Lab notebook: an antibody Fv against ribonuclease P protein component

Target, ribonuclease P protein component from Dermabacteraceae: MRWARHRLHTGDEFRAVTRGGVRSARSHVVVHLSLLSQGGDAPRVGFVVSKKIGNAVVRNRVTRRLREIVRPHLGTFPPGSAIVLRALPGIDEQPFAALRADVDAALAAAERKLSRRREDA
Starting antibody Fv, VH and VL: VH: EVQLVESGGGLVQPGGSLRLSCAASGFNVSFYYIHWVRQSPGKGLEWVARIRAYNGDTRYADSVKGRFTISADTSKNTAYLQMNSLRAEDTAIYYCSRVLMWSSGYLGYWGQGTLVTVSS VL: DIQMTQSPILLSASVGDRVTITCRASQDIDDYLAWYQQRTNGSPRLLIYSASVLDSGVPSRFSGSRSGTDFTLTISSLQPEDIADYYCQQAYSTSVTFGAGTKVEIK

Backbone model:
Amino acid sequence: MRWARHRLHTGDEFRAVTRGGVRSARSHVVVHLSLLSQGGDAPRVGFVVSKKIGNAVVRNRVTRRLREIVRPHLGTFPPGSAIVLRALPGIDEQPFAALRADVDAALAAAERKLSRRREDA
Amino acid sequence: EVQLVESGGGLVQPGGSLRLSCAASGFNVSFYYIHWVRQSPGKGLEWVARIRAYNGDTRYADSVKGRFTISADTSKNTAYLQMNSLRAEDTAIYYCSRVLMWSSGYLGYWGQGTLVTVSS
Amino acid sequence: DIQMTQSPILLSASVGDRVTITCRASQDIDDYLAWYQQRTNGSPRLLIYSASVLDSGVPSRFSGSRSGTDFTLTISSLQPEDIADYYCQQAYSTSVTFGAGTKVEIK
Repeated sequence: MRWARHRLHTGDEFRAVTRGGVRSARSHVVVHLSLLSQGGDAPRVGFVVSKKIGNAVVRNRVTRRLREIVRPHLGTFPPGSAIVLRALPGIDEQPFAALRADVDAALAAAERKLSRRREDA
Repeated sequence: EVQLVESGGGLVQPGGSLRLSCAASGFNVSFYYIHWVRQSPGKGLEWVARIRAYNGDTRYADSVKGRFTISADTSKNTAYLQMNSLRAEDTAIYYCSRVLMWSSGYLGYWGQGTLVTVSS
Repeated sequence: DIQMTQSPILLSASVGDRVTITCRASQDIDDYLAWYQQRTNGSPRLLIYSASVLDSGVPSRFSGSRSGTDFTLTISSLQPEDIADYYCQQAYSTSVTFGAGTKVEIK
């Protein structure tokens, strides 16, 4: 699966997900999730890892870890889905397995919020 | 909200056929994995089949392969299980289930089930 | 197929007891394991996925853990509403499989 084809690229794309989607937070990560009810393009994902997380080496490592956690899910998200993962302080010190559990839990909670919203026609 | 409602169960003789329906609401049935899981009286859960119509992904348990066909109709937002050459051991409550959206196998949403009885 | 060996088949305990149900996979399945609860005349309900992550709305007295291919569901203090059948299920393979189930009852 080519990662580049699943990336959010522009600030407008990020804002569409964070404003139009649902939000779920865990200790070190926030998940924003949006879904077009009629479908759309293949799933897309974006990462927000700010300077508050650390220097460039730390931020690149955090981004790589988040990407590896999301990669197995990309083939199963429905068309028209878009995901933003935002790192929170302390994320760089988390064991990989703990971070994976947090992301999975945040995704599940976000999905449950989506599933309870009024259906678009 | 996400809902699944099974129908089409009933009494059928061995060798007969029956089509089960899983009417979905709150999501597009073709974009998610839908599973059929059955439960014989007094027994545990047994996986039967799955479909994701969007990418043509179908799989069957060995016990039903060649006899059962899973399908989906997007215009009716409904998944189906066509059951042919029915046997007594196919007697069970049949559930349809939708996965969590990031999973192909975690069954997060379930219908109420529909009873199929295969008996002479 | 990946076989899931679940034990015990029947578990009788008192309200307030710590209850443990185990499930062993026939091969490595990473943490791709779910636990389901099914009350009498009810549909299955997802409790835990990814071996240890509680689904939304599941009481905190439920927990899951993994050691290699051995998985455990724990109820820290059994409540009357926890009377149910419990099933483990691997989600590693495209052909998912369930354990045989554990009936939990109050003595």

Everything below, structures and outcomes alike, was computed; no binding was measured in an assay. H: marks the heavy chain, L: the light chain, and residues are numbered sequentially along each chain.

1. Trial 1 combined three mutations: H:Phe31 to Asp in CDR-H1, H:Arg52 to Asp in CDR-H2 and H:Gly108 to Tyr in CDR-H3. The triple mutation was predicted to disfavor complex formation strongly, and the parent sequence stayed as it was. In the parent, H:Phe31 lay against target Gly39 and Pro79, the H:Arg52 side chain hydrogen-bonded to the backbone of target Gly75 and Phe77, and the backbone of H:Gly108 hydrogen-bonded to target Arg112. The mutant complex could not be modelled with confidence, so no replacement contacts can be described. One plausible factor is that Asp put a charge where an aromatic ring had met proline.

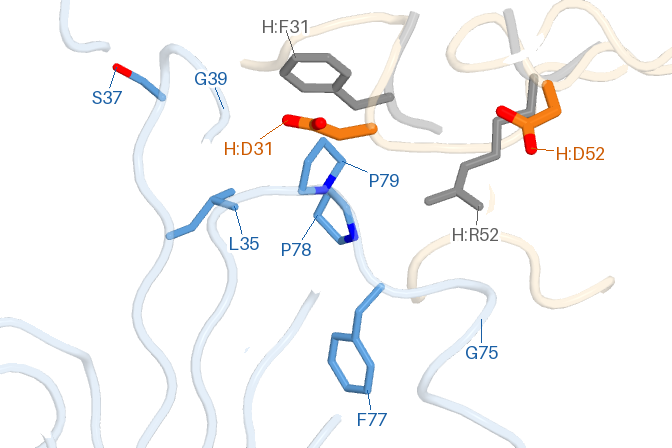
Close-up of H:Phe31 to Asp and H:Arg52 to Asp, with the variant laid onto the earlier design's pose; old side chains are gray, new ones orange, and target residues, including Gly39, Gly75, Phe77 and Pro79, blue. The close-ups each come from a single predicted structure, whose polar contacts are dashed; the text follows the consensus of the predictions, so the two can differ.

2. Trial 2 carried H:Arg52 to Pro and H:Tyr54 to Asp, both in CDR-H2, with H:Tyr109 to Leu in CDR-H3. Honestly, the mutant looked like a large step backward by prediction, and it was not carried forward. H:Tyr54 had rested on target Pro79. H:Tyr109 had hydrogen-bonded to target Glu111 and Ser115 while also covering Arg112. The model gave no reliable placement for the new side chains. Neither Pro nor Leu has a polar side chain to replace the hydrogen bonds of Arg52 and Tyr109, which may have contributed.

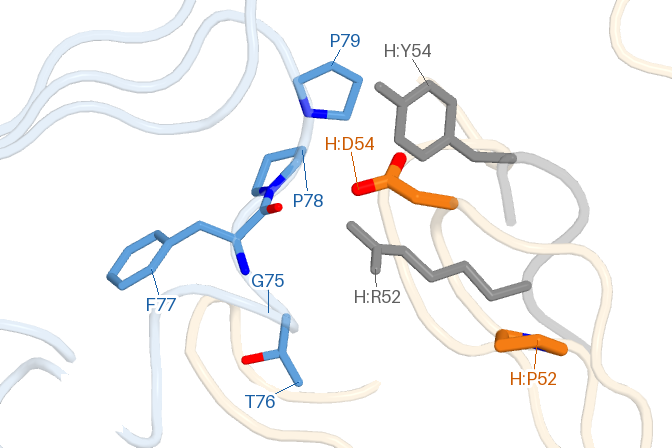
Close-up of H:Arg52 to Pro and H:Tyr54 to Asp, with the variant laid onto the earlier design's pose, near target Gly75, Phe77 and Pro79.

3. Trial 3 introduced H:Tyr32 to Asp in CDR-H1, H:Val99 to Glu in CDR-H3 and L:Asp55 to Gly in CDR-L2. Predicted affinity class: badly compromised; the parent sequence was kept. H:Tyr32 had sat against target Pro78, H:Val99 had only grazed target Glu111, and L:Asp55 had formed a salt bridge with target Arg112. The mutant pose was too uncertain to read. Charge offers a possible reason: Glu99 would bring a negative group towards Glu111, while Gly55 removed the partner of Arg112.

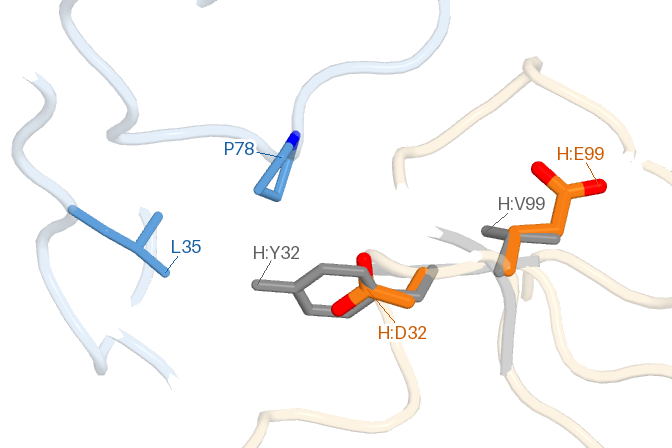
Close-up of H:Tyr32 to Asp and H:Val99 to Glu, with the variant laid onto the earlier design's pose, near target Leu35 and Pro78.

4. Trial 4 tested H:Tyr33 to His in CDR-H1, L:Asp31 to Met in CDR-L1 and L:Asp55 to Glu in CDR-L2. With these mutations introduced, the complex was predicted to be much weaker, so the parent sequence stood. H:Tyr33 had made only slight contact with target Thr76, whereas L:Asp31 had paired with target Arg100 in a salt bridge, as L:Asp55 had with Arg112. The mutant interface was not resolved confidently. Met31 offers neither a charge nor a strong hydrogen-bonding group, which may have mattered; Glu55 kept the negative charge, so its part is unclear.

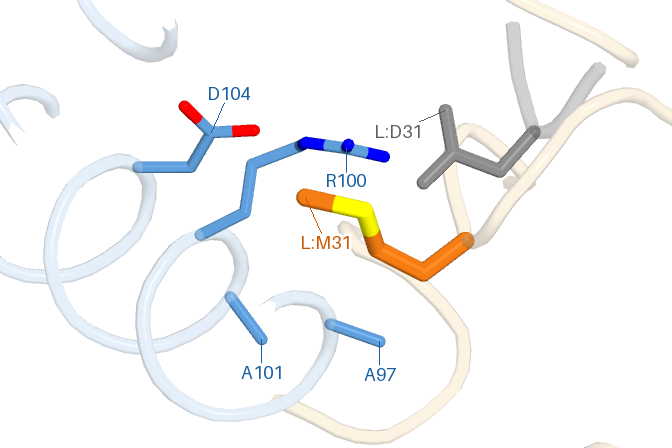
Close-up of L:Asp31 to Met near target Ala97, Arg100, Ala101 and Asp104.

5. Trial 5 paired H:Arg52 to Leu in CDR-H2 with H:Ser104 to Arg in CDR-H3. When both were introduced into the parent sequence, binding to the target was predicted to decline sharply, and neither was retained. H:Arg52 had held the backbone of target Gly75 and Phe77 through side-chain hydrogen bonds and had lain against Thr76; H:Ser104 had merely brushed Thr76. No trustworthy pose emerged for the mutant. Leu is nonpolar and could not restore the hydrogen bonds, a likely part of the loss, although the new Arg104 was not tested separately.

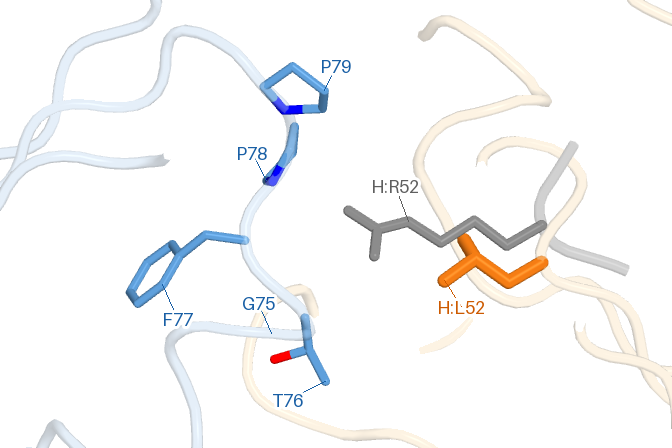
Close-up of H:Arg52 to Leu near target Gly75, Thr76, Phe77, Pro78 and Pro79.

6. Trial 6 brought together H:Asn28 to Glu in CDR-H1, H:Tyr54 to Ile in CDR-H2 and L:Ser56 to Arg in CDR-L2. If tested, the mutant would be expected to come out far behind the parent sequence, which was left unchanged. H:Asn28 had no steady contact with the target, H:Tyr54 covered target Pro79, and L:Ser56 lay against target Arg112. The new contacts could not be assigned with any confidence. Arg56 would place like charge near Arg112, one possible cause among the three mutations.

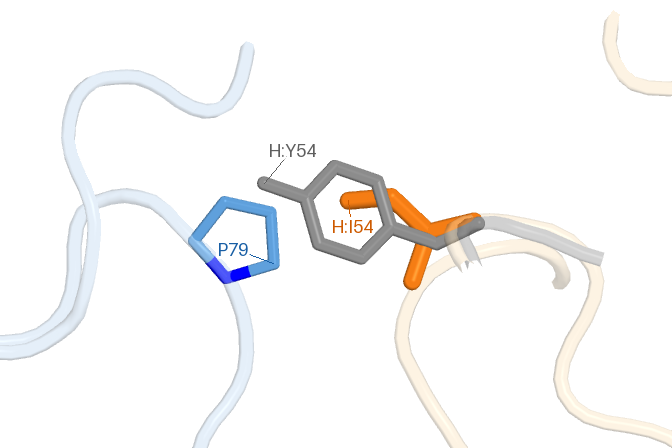
Close-up of H:Tyr54 to Ile, with the variant laid onto the earlier design's pose, near target Pro79.

7. Trial 7 combined H:Met101 to Ile and H:Ser104 to Ala in CDR-H3 with L:Asp31 to Tyr in CDR-L1. This set was predicted to favor complex formation strongly, and all three mutations were carried into a new parent sequence. Ile101 kept Met's contacts with target Leu33, Phe77, Pro78 and Glu111, including the backbone hydrogen bond to Glu111. Residue 104 still only skimmed Thr76. L:Tyr31 gave up the salt bridge with target Arg100 but lay against Arg100 and Asp104 and hydrogen-bonded to Asp104. H:Tyr33 also gained contact with Thr76, while the H:Ser103 backbone hydrogen bond to Thr76 was lost. Tyr's larger aromatic, polar side chain may have helped, but no trial separated the three mutations.

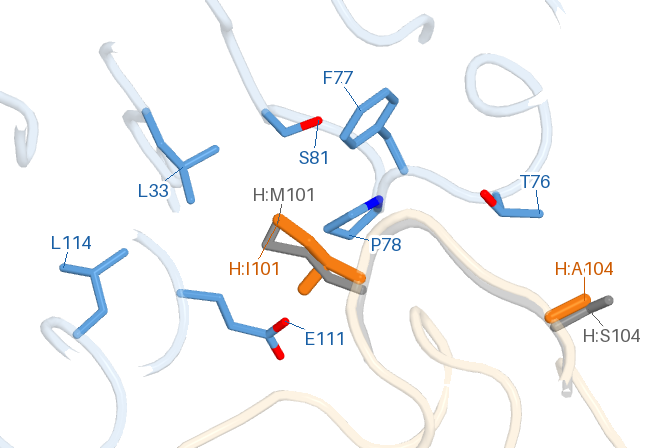
Close-up of H:Met101 to Ile and H:Ser104 to Ala near target Leu33, Thr76, Phe77, Pro78 and Glu111.

8. Trial 8 placed H:Phe31 to Val in CDR-H1 and H:Arg52 to Tyr in CDR-H2 on the new parent sequence. Honestly, the mutant looked like a large predicted step backward, and the parent was retained. Phe31 had rested on target Pro79; Val31 made only faint contact with Pro78 and Arg118. Arg52 had hydrogen-bonded to the backbone of Gly75 and Phe77, whereas Tyr52 lay against Pro78 instead. The whole pose shifted, and H:Ile101 lost its contacts with Leu33 and Phe77. Val's smaller, non-aromatic side chain probably covered the proline less well.

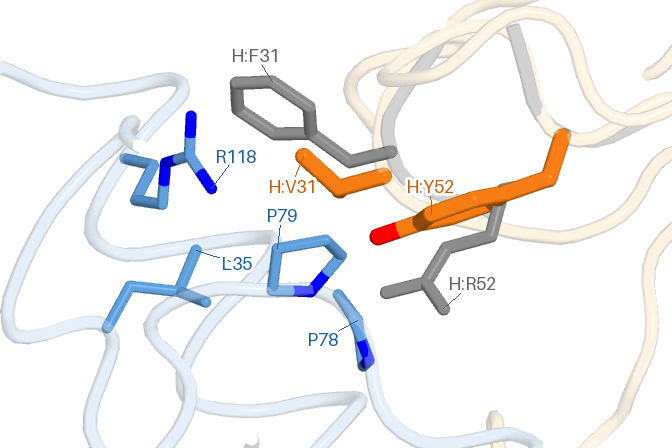
Close-up of H:Arg52 to Tyr and H:Phe31 to Val, with the old binder laid onto the new pose, near target Leu35, Pro78, Pro79 and Arg118.

9. Trial 9 tested H:Phe31 to Tyr in CDR-H1 with H:Ile101 to Val in CDR-H3. Predicted affinity class: essentially unaltered, so the parent sequence was not replaced. Tyr31 kept the contact with target Pro79 and added Gly39 and Pro78. Val101 still met Phe77, Pro78 and Glu111 and kept its backbone hydrogen bond to Glu111, but touched Leu35 in place of Leu33. H:Tyr109 lost its hydrogen bond to target Ser115. Both substitutions preserved the general character of the side chain, aromatic at 31 and hydrophobic at 101, which fits the small net effect.

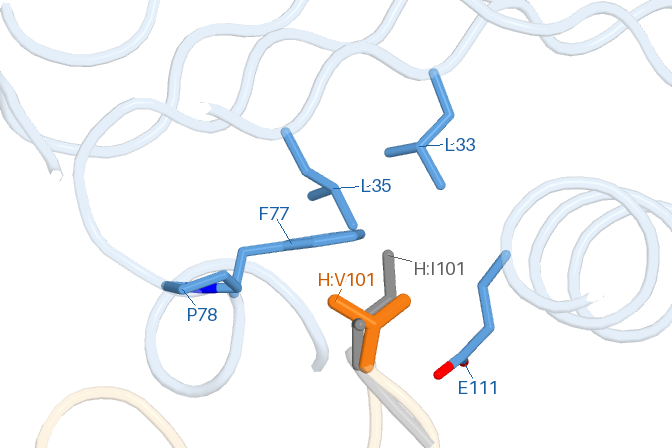
Close-up of H:Ile101 to Val near target Leu33, Leu35, Phe77, Pro78 and Glu111.

10. Trial 10 combined H:Tyr33 to His in CDR-H1, H:Tyr109 to Val in CDR-H3 and L:Tyr32 to Ser in CDR-L1. With all three introduced, the complex was predicted to be much weaker, and the parent sequence continued. H:Tyr33 had lain against target Thr76, and L:Tyr32 had made marginal contact with Pro72. H:Tyr109 had done more, hydrogen-bonding to Glu111 and Ser115 and covering Arg112. The mutant complex had no dependable pose. Val109 lacks both the ring and the polar group of Tyr, a reasonable partial explanation.

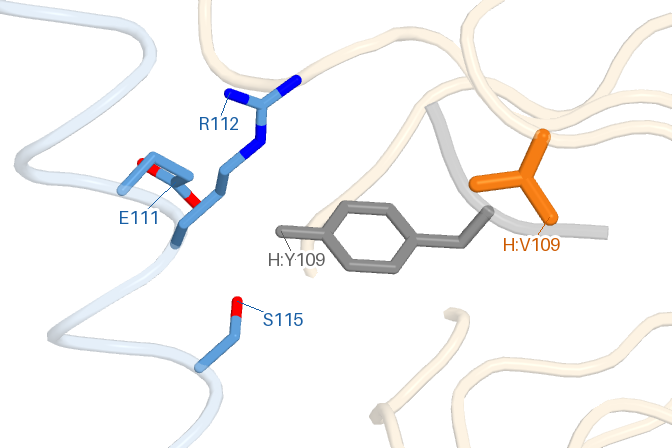
Close-up of H:Tyr109 to Val near target Glu111, Arg112 and Ser115.

11. Trial 11 introduced H:Ser103 to Gln and H:Tyr109 to His in CDR-H3, plus L:Tyr49 to Val in the light-chain framework. Introduced into the parent sequence, they were predicted to make binding decline sharply, and none was kept. Gln103 touched target His73 and Thr76 only lightly. His109 retained faint contacts with Glu111, Arg112 and Ser115 but lost Tyr's hydrogen bonds. L:Tyr49 had covered Asp104, Ala105 and Ala108; Val49 held no lasting contact. The smaller side chains at 109 and 49 probably left more of the surface uncovered.

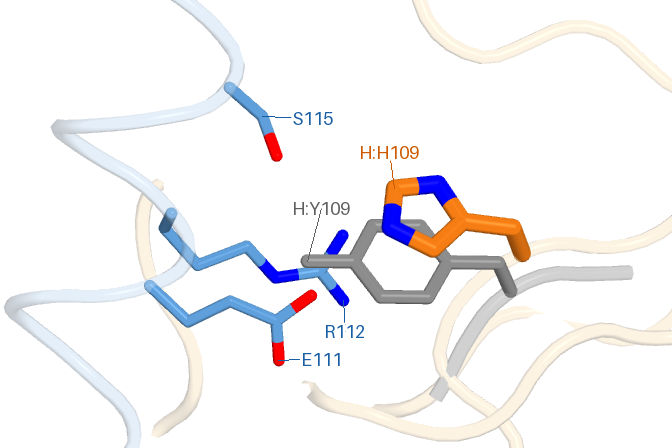
Close-up of H:Tyr109 to His near target Glu111, Arg112 and Ser115.

12. Trial 12 joined H:Trp102 to Ile in CDR-H3 with L:Val53 to His and L:Ser56 to Thr in CDR-L2. If tested, this mutant should fall far behind the parent sequence, which was again retained. Trp102 had covered target His73, Phe77, Asp104 and Leu107, with a backbone hydrogen bond to His73. L:Val53 had sat against Ala101 and Ala105, and L:Ser56 had barely met Ala109 and Arg112. The modelled mutant pose was not reliable. Ile is smaller than Trp and has no aromatic ring, so it may have filled this site poorly.

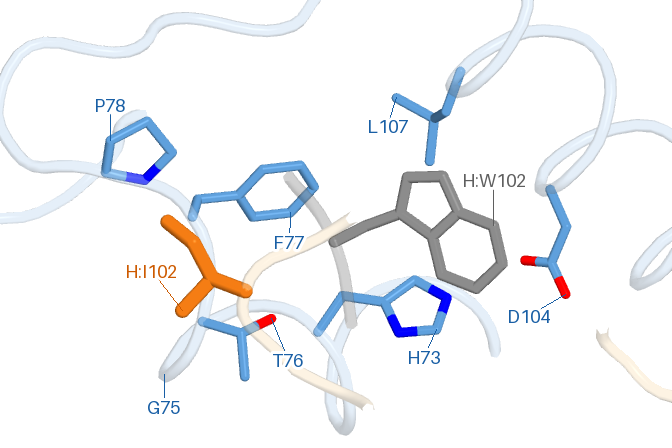
Close-up of H:Trp102 to Ile, with the variant laid onto the earlier design's pose, near target His73, Phe77, Asp104 and Leu107.

13. Trial 13 paired H:Trp102 to Tyr in CDR-H3 with L:Asp55 to Glu in CDR-L2. The pair was predicted to disfavor complex formation strongly, leaving the parent sequence in place. Tyr102 turned to target Phe77, Pro78 and Glu111, giving up Trp's contacts with His73, Asp104 and Leu107. Glu55 preserved the salt bridge with Arg112. Elsewhere, the H:Gly108 backbone hydrogen bond to Arg112 and the H:Tyr109 hydrogen bond to Ser115 disappeared. Tyr's added hydroxyl may suit the mostly hydrophobic pocket poorly.

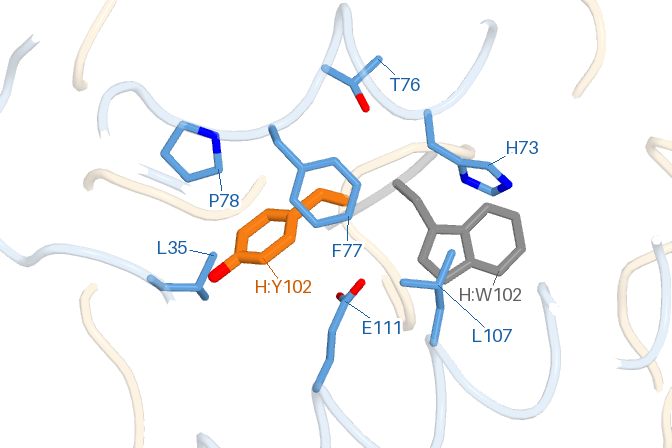
Close-up of H:Trp102 to Tyr near target His73, Phe77, Pro78, Leu107 and Glu111.

14. Trial 14 combined H:Asn28 to Thr in CDR-H1 with H:Trp102 to Phe in CDR-H3. Honestly, the mutant looked like a clear predicted improvement, and both mutations entered the new parent sequence. Residue 28 had no steady target contact before or after. Phe102 kept Trp's contacts with target His73, Phe77, Asp104 and Leu107, added Ala108, and made backbone hydrogen bonds to His73 and Thr76. The H:Ser103 backbone hydrogen bond to Thr76 returned, and H:Tyr109 exchanged its hydrogen bond to Ser115 for one to Arg112. Phe is aromatic and wholly nonpolar, which plausibly suits this pocket, though the two mutations were not separated.

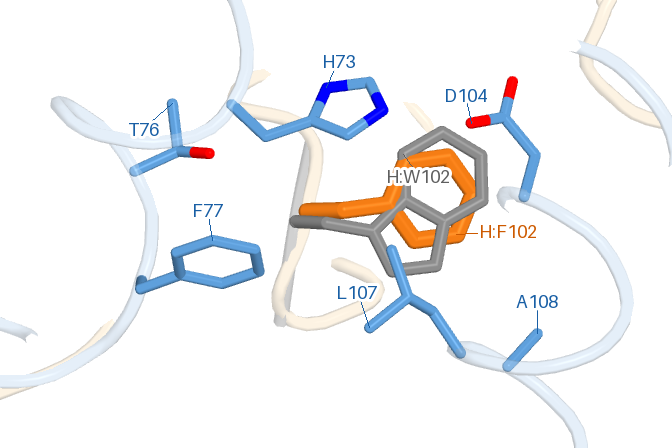
Close-up of H:Trp102 to Phe near target His73, Thr76, Phe77, Asp104, Leu107 and Ala108.

15. Trial 15 tested H:Tyr54 to Arg in CDR-H2 with L:Ser50 to Met in CDR-L2. Predicted affinity class: severely compromised; the parent sequence from trial 14 remained. H:Tyr54 had lain against target Pro79 and hydrogen-bonded to the backbone of Gly40, while L:Ser50 had hydrogen-bonded to Asp104. The mutant pose was again uncertain. Met50 has no hydroxyl with which to replace Ser's hydrogen bond, one possible contributor.

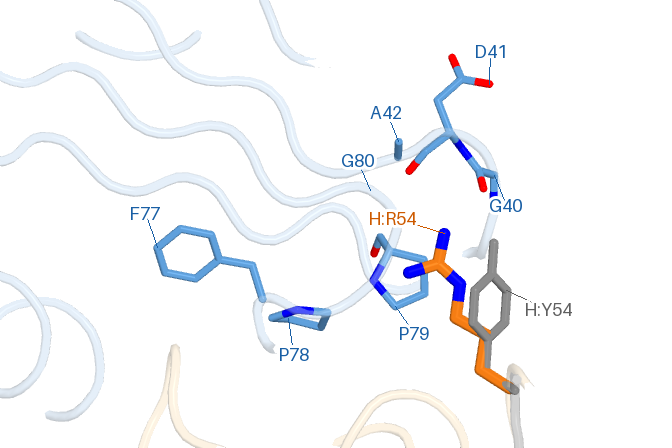
Close-up of H:Tyr54 to Arg, with the variant laid onto the earlier design's pose, near target Gly40, Phe77, Pro78 and Pro79.

The overall best design was therefore the trial 14 mutant, predicted to bind far better than the starting Fv. It carries H:Asn28 to Thr, H:Met101 to Ile, H:Trp102 to Phe, H:Ser104 to Ala and L:Asp31 to Tyr.

Final design, VH and VL: VH: EVQLVESGGGLVQPGGSLRLSCAASGFTVSFYYIHWVRQSPGKGLEWVARIRAYNGDTRYADSVKGRFTISADTSKNTAYLQMNSLRAEDTAIYYCSRVLIFSAGYLGYWGQGTLVTVSS VL: DIQMTQSPILLSASVGDRVTITCRASQDIDYYLAWYQQRTNGSPRLLIYSASVLDSGVPSRFSGSRSGTDFTLTISSLQPEDIADYYCQQAYSTSVTFGAGTKVEIK

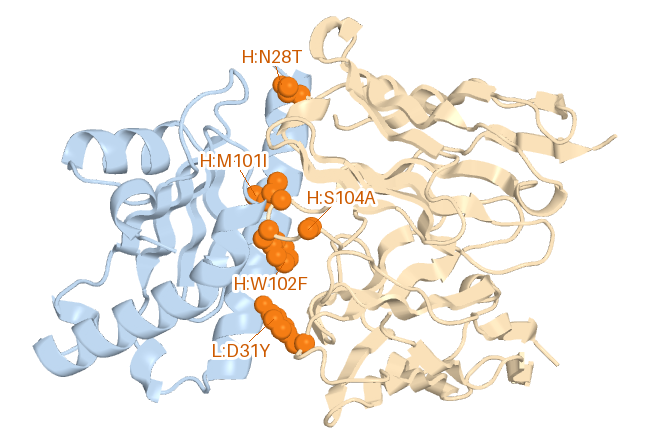
The whole final complex, with the target pale blue, the binder pale orange, and the side chains that differ from the start shown as orange spheres.

What this target wants from a binder

The predictions favor a hydrophobic CDR-H3 tip flanked by polar and charged contacts. At H:102, Phe did best in the pocket formed by target His73, Phe77, Leu107 and Ala108; Trp was serviceable, while sets containing Ile or Tyr fell far behind. At H:101, a medium-sized hydrophobic residue is favored, with Ile and Val giving similar results. H:Tyr109 is best kept for Glu111 and Arg112, since sets with Leu, Val or His all did badly.

Around the target prolines, the predictions favor aromatic residues at H:31, H:32 and H:54, and Phe and Tyr looked interchangeable at H:31. H:Arg52 should stay for its hydrogen bonds to the Gly75 and Phe77 backbone; Asp, Pro, Leu and Tyr all appeared in losing sets. On the light chain, Tyr is favored at 31 and 49, Ser at 50, small hydrophobic Val at 53, and Asp at 55 to pair with Arg112. Glu55 can form the same salt bridge, but its own effect remains unresolved.

It seems wise to avoid acidic residues beside the prolines or near Glu111, and added positive charge near Arg112. Most of these lessons come from combined mutations, so they are guides to the next design rather than proven rules for single positions.